# Antibody mutations against a thioredoxin family protein

The target is a thioredoxin family protein from a Bacillota bacterium: MPHEEARQSDVLTLTTENFDELAVRSPIPVLVEFGAPWCADCRRLDAAVGALAVRYRGTVRFGRVDVEREPKLAVLCGAGGLPSVLLMQKGRMYAHVGGALPLPHYERLLDRLLSGKPAGGRE

The starting antibody Fv, numbered sequentially along each chain, is: VH: EVKLVESGGGLVQPGGSLRLSCATSGFTISYHYMAWVRQPPGKALEWLAFIRPGTKTSTTDYSASVKGRFTISRDNSQSILYLQMNTLRAEDSATYYCARDKNFQPFYVYWGQGTLVTVSA VL: QVLMTQTPLSLPVSLGDQASISCRSSQSLVDFLDINQLEWYLQKPGQSPKLLIYKASNRFSGVPDRFSGSGSGTDFTLKISRVEAEDLGVYYCFQSLESPFTFGGGTKLEIK

Here is the predicted structure of the unmutated complex.
């Protein structure tokens, strides 16, 4: 078997047309990155999200929204400043995490999300 | 412009049934948490039920006071939210509101004007 | 079910007074991101509710800055620094942490 290069498509491009299927109805939690090509801090966050996508493959889905190409989707999600990250599970968005933070910060958030089981309630 | 308009309220006898409609416009209904909330005259607001975002989901939850008697549903193609109310009781008399989230969060920013339901013998 | 208790039930004020309304939950409203899932609504006479505050302390768009929310965990406060006539009505807290969601019993802000 060929040994794995990081799959470059581990982070999905999210658009208004695919957001329902890929994010809202995702069977696993979703991390959504909001950014733009001109945003330097967004490029740093891109690298962190790429690393996260490899580490959490199969347990968290990762997507990117280009706010210039998808302004309606950015509004729908309440994306304000760039860069930002949203966490979504079972159609619920939990919060924006603003800025391009160090990788361990996101790992801690995802680990808490996966252990917390918020999903339509801990009902 | 986001609009929500409830209809279908009226007078009904105990044990009867009624279906409320919430006609919506200005948004895609499947991208939003939507809920029914009621208020008996002079009393507090009571959350009754929600339906989660998603085109193919019917994921819902209910307050204990209506679970098993009321059903929330929606018709995405007609942009209508429904509340089917069965086995009505006097304590179900209230103004019924439909409401919508803003950004995939289960709290409500847009509300209809309400429709009055009176359950009386 | 999360119980939401508001005090006082009625709060008579003169215009220009500061007002303070308490909301207490039977369990912590803090989510896994350390965010309090607590909202405040105002319902003016004959109107539908309007959102004032979300996530305990964030003013919703168009809400005057005389409204502020504070608190964490199980204890929350809504303050109005200078009451105006348009502020009169019934205030409700709402927990949005987990379904079934619940409102508090309401606090009526009224003229002395």
């Amino acid at each position: 078997m060929p040994h794995e290069e990081a799959r470059q498509s581990d982070v999905l491009t999210l658009t208004t047309e695919n957001f329902d299927e890929l994010a809202v109805r995702s069977p696993i939690p979703v991390l959504v990155e909001f950014g733009a090509p001109w945003c330097a801090d967004c490029r740093r966050l891109d690298a962190a999200v790429g690393a996260l996508a490899v580490r959490y493959r199969g347990t968290v889905r990762f997507g990117r929204v280009d706010v210039e190409r998808e302004p309606k989707l950015a509004v729908l999600c309440g994306a304000g400043g760039l860069p930002s990250v949203l966490l979504m599970q079972k159609g619920r968005m939990y919060a924006h995490v603003g800025g391009a933070l160090p990788l361990p910060h996101y790992e801690r958030l995802l680990d808490r999300l996966l252990s917390g089981k918020p999903a339509g309630g801990r009902e | 412009e986001v609009k929500l308009v409830e209809s279908g309220g009226g007078l009904v006898q105990p044990g009867g049934s009624l279906r409320l409609s919430c006609a919506t416009s200005g948004f895609t209904i499947s991208y939003h948490y939507m809920a029914w909330v009621r208020q008996p005259p002079g009393k507090a607001l009571e959350w009754l039920a929600f339906i989660r975002p998603g085109t193919k989901t019917s994921t819902t939850d209910y307050s204990a006071s209506v679970k098993g008697r009321f059903t929330i549903s929606r018709d995405n193609s007609q942009s209508i939210l429904y509340l089917q109310m069965n086995t009505l009781r006097a304590e179900d008399s209230a103004t019924y509101y439909c409401a919508r989230d803003k950004n995939f969060q289960p709290f409500y920013v847009y509300w209809g004007q309400g429709t009055l339901v009176t359950v009386s013998a | 079910q999360v119980l939401m208790t508001q005090t006082p039930l009625s709060l008579p004020v003169s215009l220009g007074d500061q007002a303070s309304i308490s909301c207490r939950s039977s369990q912590s409203l803090v989510d896994f991101l350390d965010i309090n899932q607590l909202e405040w609504y105002l319902q003016k006479p004959g109107q539908s509710p309007k959102l004032l505050i979300y996530k305990a302390s964030n003013r919703f768009s168009g809400v005057p800055d005389r409204f502020s929310g504070s608190g964490s965990g199980t204890d929350f406060t809504l303050k109005i620094s200078r009451v105006e006539a348009e502020d009169l009505g019934v205030y409700y807290c709402f927990q949005s942490l987990e379904s079934p969601f619940t409102f508090g019993g309401g606090t009526k802000l009224e003229i002395k």

All structures and binding outcomes here are computed rather than measured.

## The heavy-chain loops

The first variant combines heavy-chain Y33F/K102G with light-chain K55S, and computed binding goes down sharply. In the starting design, heavy-chain Y33 rests against target G91 and R92, while the lysines only graze target L76 and Y94. The variant has no reliable pose, so the cause is unclear. The starting design remains the incumbent, the best so far and the parent of the next variant.

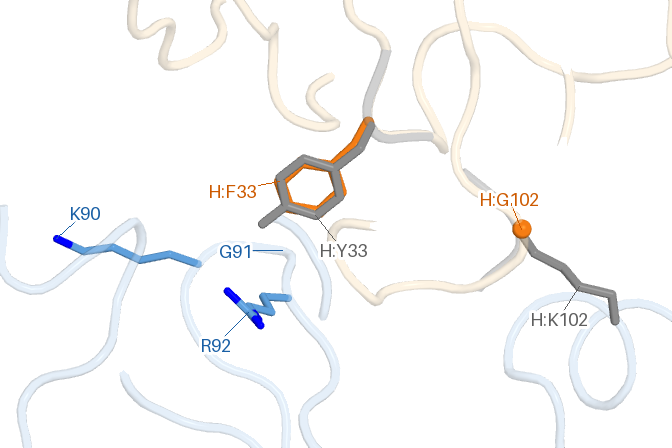
Heavy-chain Y33F/K102G near target K90, G91 and R92, with the variant overlaid on the earlier pose, old side chains gray, new ones orange and target residues blue. Only one of the repeated predictions is pictured each time, with dashes for its possible hydrogen bonds; the discussion ignores those that don't recur across predictions.

Heavy-chain R52L/F104G/Q105D is predicted to be strongly deleterious. F104, in CDR-H3, lies against a hydrophobic patch formed by target F19, V24, L76 and M88, and shares a backbone hydrogen bond with target M93. Glycine has no side chain to cover that patch, which plausibly contributes. The antibody adopts a different pose, with L52 against target P71 and V75 and G104 hydrogen-bonded to target H96.

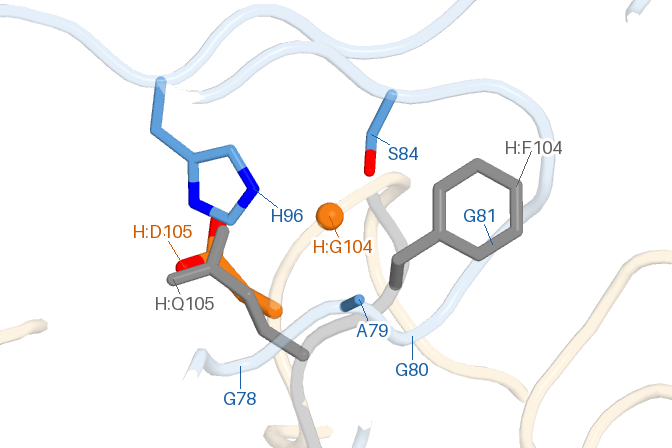
Heavy-chain F104G/Q105D near target G78, G80 and H96, with the old binder overlaid on the new pose.

With heavy-chain Y31M/N103H, predicted affinity rises, and this variant becomes the incumbent. M31 gives up the tyrosine's hydrogen bond to the target T16 backbone but extends its contacts from target D20 and L76 to F19 and V24. H103 retains the hydrogen bond to the target L76 backbone and touches G78 as well as C77. A flexible, nonpolar methionine may suit the patch better, although either mutation could supply the gain.

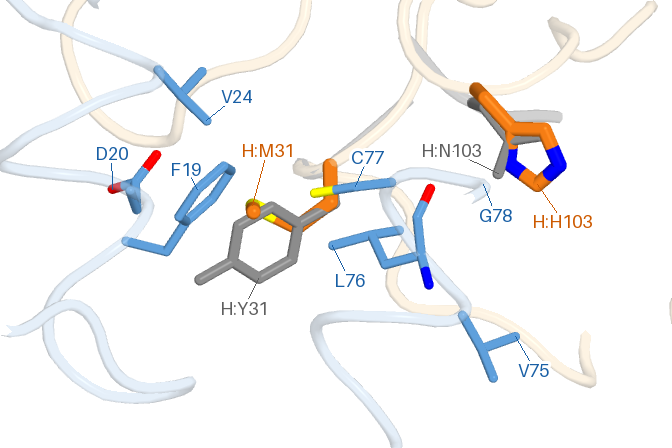
Heavy-chain Y31M/N103H beside target F19, D20, V24, L76, C77 and G78.

Heavy-chain F50Y/P53I makes the modelled interface deteriorate severely, leaving no dependable pose. F50 has no stable target contact, and P53 only brushes target V24 and G91. Contacts explain little here; the proline may help shape CDR-H2.

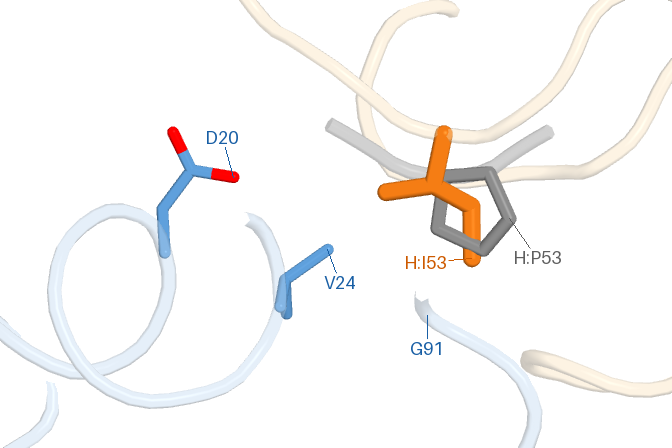
Heavy-chain P53I near target D20, V24 and G91.

## Around target K90, R92 and D20

Heavy-chain P106L with light-chain D31Q/F101Q is expected to hurt greatly. In the incumbent, heavy-chain P106 sits against target R92, light-chain D31 skims target Y94, and light-chain F101 makes no lasting contact. No convincing pose emerges. Losing proline's rigidity could unsettle CDR-H3, but the mutations cannot be separated.

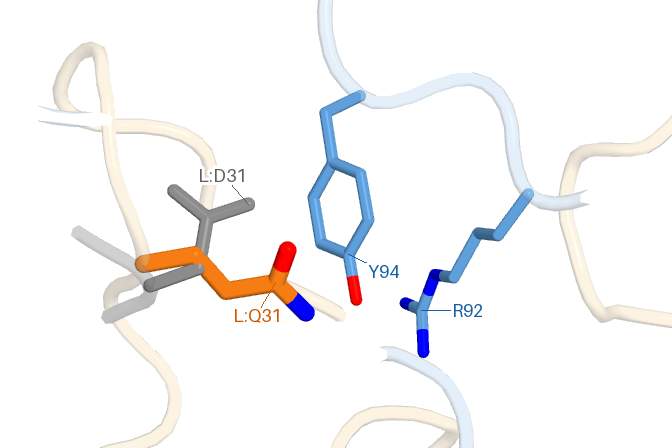
Light-chain D31Q near target R92 and Y94, with the variant overlaid on the earlier pose.

Predicted affinity falls steeply for heavy-chain R52L/Q105D/V109P. R52 donates a hydrogen bond to the target K90 backbone, which a leucine side chain cannot do. Position 105 remains marginal to target M93, position 109 stays off the interface, and heavy-chain M31 loses target D20. The missing hydrogen bond may matter, as may a new proline constraining CDR-H3.

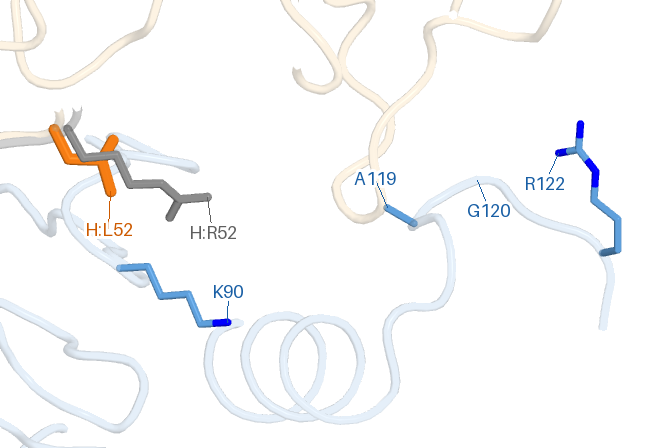
Heavy-chain R52L with target K90, A119, G120 and R122.

For heavy-chain R52I/T55L/P106I, computed binding drops a long way. The hydrogen bond to target K90 disappears again, as do those from T55 to target D20. I106 still meets target R92, but the pose shifts and H103 loses its bond to target L76. Nonpolar side chains seem poorly matched to these polar partners.

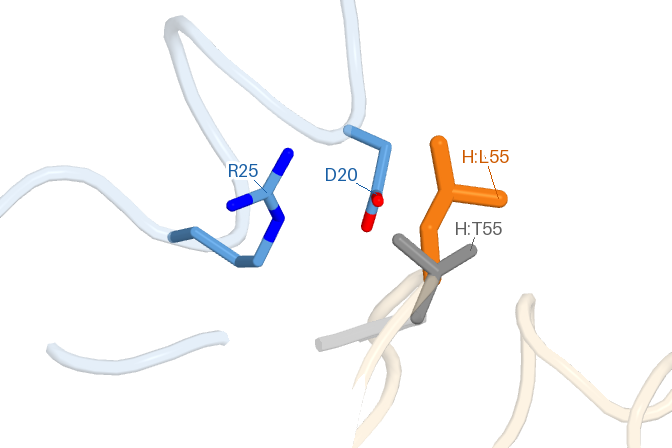
Heavy-chain T55L near target D20 and R25.

## The hydrophobic patch and its surroundings

Heavy-chain F104N with light-chain S99Y is predicted to be highly deleterious. Heavy-chain N104 preserves the backbone bond to target M93 but abandons F19, V24, L76, C77 and M88. Light-chain Y99 loses the serine's backbone bond to target G120, and the pose shifts. A small polar amide is probably a poor substitute for the buried ring.

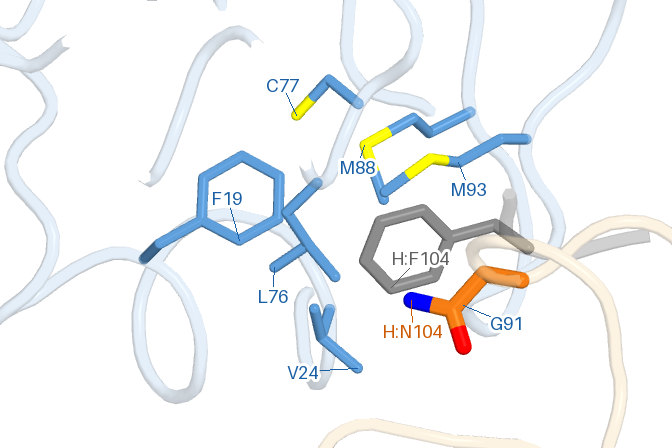
Heavy-chain F104N among target F19, V24, L76, C77, M88 and M93.

The modelled interface also deteriorates badly with heavy-chain T57N/F104Y and light-chain S99N. Heavy-chain Y104 still reaches target F19, V24 and L76, but loses C77 and M88, suggesting that the patch accommodates a hydroxyl poorly. Heavy-chain N57 gives up a faint contact with target R25. Light-chain position 99 again loses its bond to target G120, so the tyrosine cannot take all the blame.

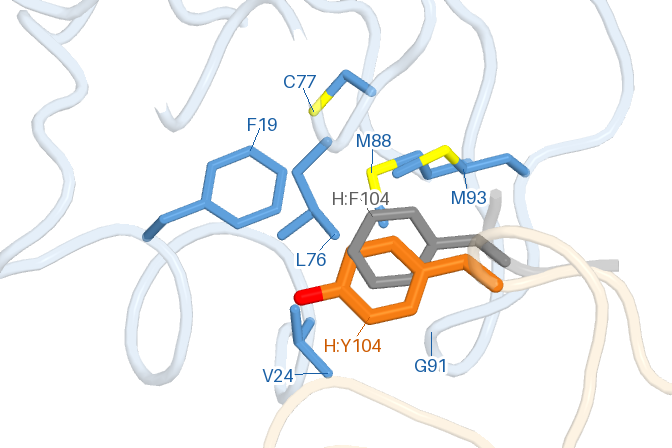
Heavy-chain F104Y among target F19, V24, L76, C77, M88 and M93.

Combining heavy-chain K56R/Q105D with light-chain Q37Y sends computed binding far down. Heavy-chain R56, like the lysine, leaves a positive charge beside target R25. Heavy-chain D105 gains a salt bridge to target R92, while light-chain Y37 merely leans on that arginine where glutamine made a hydrogen bond. A new salt bridge guarantees nothing, perhaps because burying a charge costs favorable interactions with water.

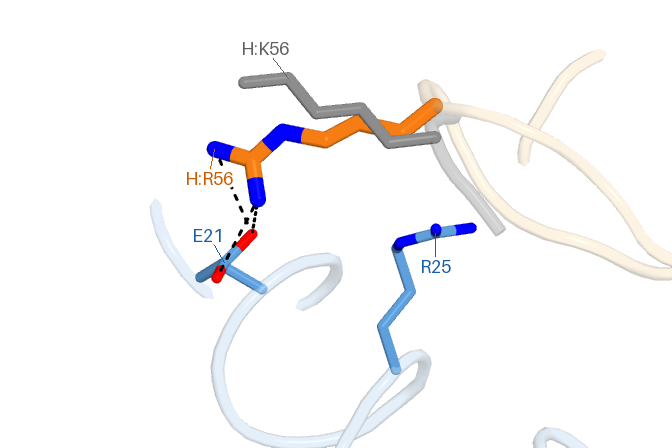
Heavy-chain K56R near target E21 and R25.

## The CDR-L1 loop

Light-chain V30L is predicted to be neutral, and the incumbent stays. Valine has no consistent target contact, and the longer leucine only just reaches target G120. Heavy-chain H32 picks up target L76, without an evident benefit.

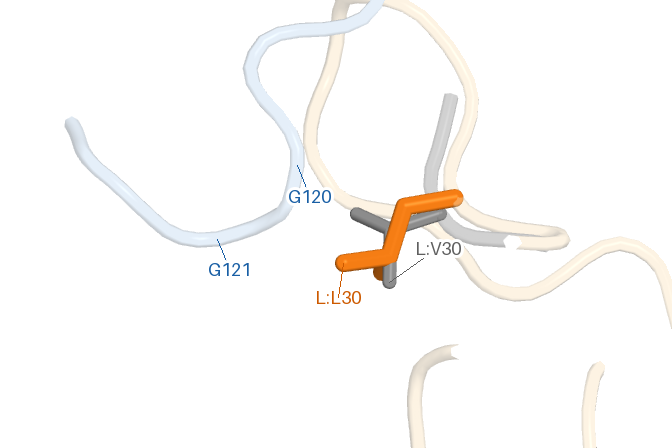
Light-chain V30L near target G120 and G121.

Light-chain L33H is expected to hurt severely. The leucine nestles against target Y94 and R112, whereas the histidine variant yields no trustworthy pose. Since this mutation comes alone, it implicates position 33 directly: a flat, polar imidazole apparently cannot replace the aliphatic side chain.

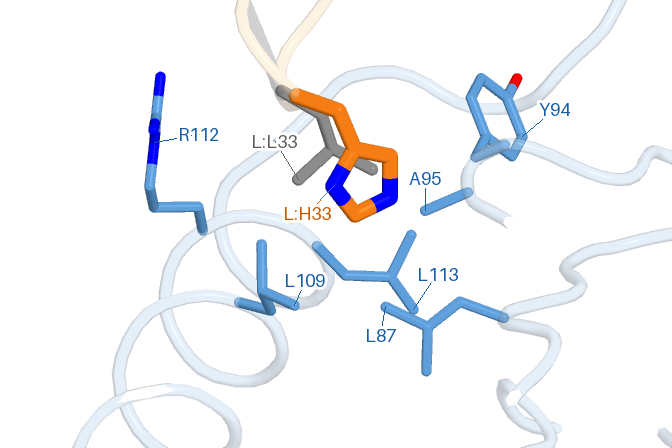
Light-chain L33H near target Y94, R112 and L113, with the variant overlaid on the earlier pose.

## Target G91, R92 and the flanking contacts

Heavy-chain Y33F improves the modelled interface and becomes part of the incumbent. The ring, previously against target R92, now also meets G91. Heavy-chain P53 settles onto target V24 and G91, although M31 and H103 shed some contacts. Removing the hydroxyl may permit a closer fit. This result suggests that the first variant suffers from its lysine mutations or from the combination.

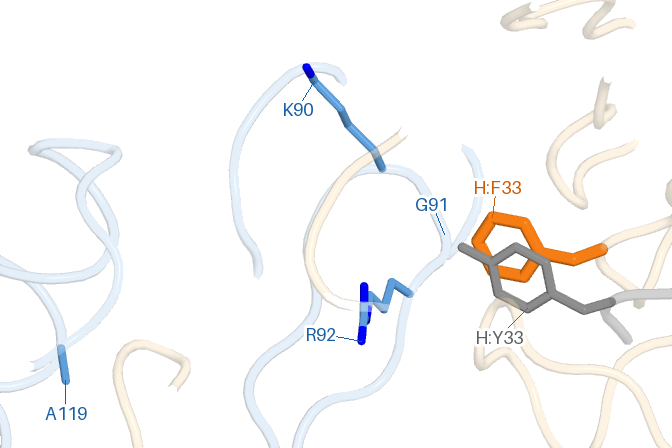
Heavy-chain Y33F beside target K90, G91 and R92.

With heavy-chain T55N/P106W and light-chain Q37Y, predicted affinity falls drastically. In the incumbent, heavy-chain T55 hydrogen-bonds to target D20 and R25, and the other mutated residues both engage target R92. The variant has no credible pose. Larger rings might crowd that arginine, but this remains conjecture.

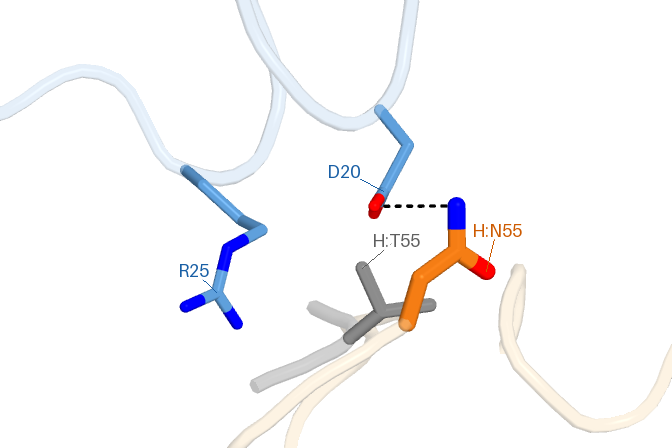
Heavy-chain T55N near target D20 and R25.

Heavy-chain T55S/K102F with light-chain F32S is predicted to be beneficial and replaces the incumbent. Heavy-chain S55 keeps the hydrogen bonds to target D20, though not the one to R25, and F102 stays off the interface. Light-chain S32 surrenders the ring's packing against target L87, Y94, R112 and L113, but keeps its backbone bond to R112 and touches G116. Heavy-chain M31 regains target D20 and V24, and H103 regains target C77. These exchanges do not clearly explain the gain or single out a mutation.

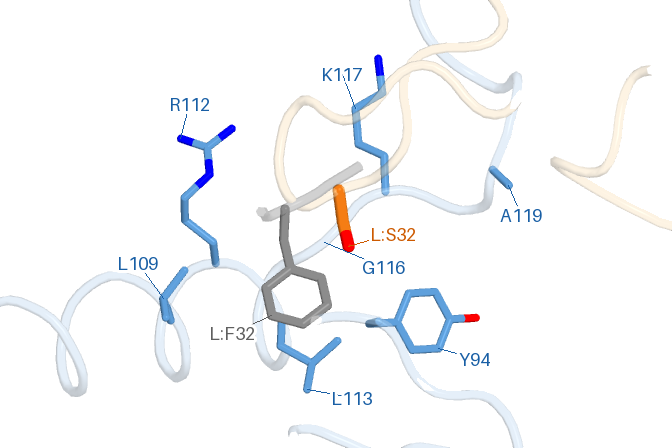
Light-chain F32S near target Y94, R112, L113 and G116.

## What the target wants

The best design carries heavy-chain Y31M/Y33F/T55S/K102F/N103H and light-chain F32S. Its modelled interface is confident, and its predicted binding is far better than the start's.

Its sequence is: VH: EVKLVESGGGLVQPGGSLRLSCATSGFTISMHFMAWVRQPPGKALEWLAFIRPGSKTSTTDYSASVKGRFTISRDNSQSILYLQMNTLRAEDSATYYCARDFHFQPFYVYWGQGTLVTVSA VL: QVLMTQTPLSLPVSLGDQASISCRSSQSLVDSLDINQLEWYLQKPGQSPKLLIYKASNRFSGVPDRFSGSGSGTDFTLKISRVEAEDLGVYYCFQSLESPFTFGGGTKLEIK

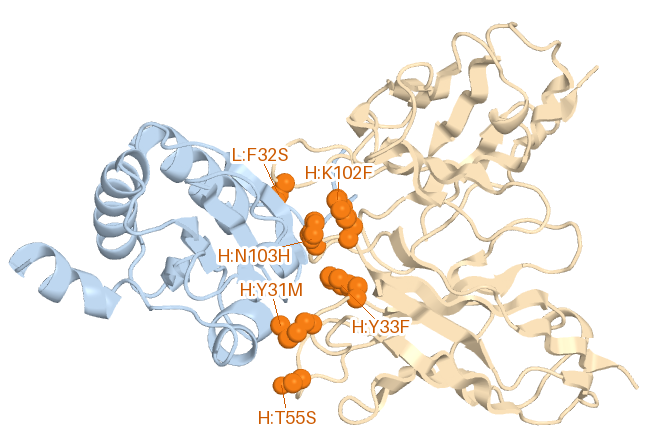
The final complex, with the target pale blue, the binder pale orange and side chains that differ from the start as orange spheres.

The predictions favor nonpolar cover for target F19, V24, L76 and M88, supplied by heavy-chain F104 with help from M31. Beside this patch, they favor heavy-chain H103 against target L76 to G78 and phenylalanine at heavy-chain 33 against target G91 and R92. Light-chain 33 appears to need leucine-like packing against target Y94 and R112, whereas light-chain 32 can be small.

Around these contacts, the favored designs keep polar partners: heavy-chain R52 for the target K90 backbone, a small hydroxyl side chain at heavy-chain 55 for target D20, light-chain Q37 for target R92, and light-chain D34 for target R112 and R122.

The predictions most directly disfavor histidine at light-chain 33. On evidence from combined mutations only, they also discourage smaller or more polar residues at heavy-chain 104, aliphatic ones at heavy-chain 52 and 55, aspartate at heavy-chain 105, tyrosine at light-chain 37, and replacing light-chain S99 or heavy-chain P53 and P106.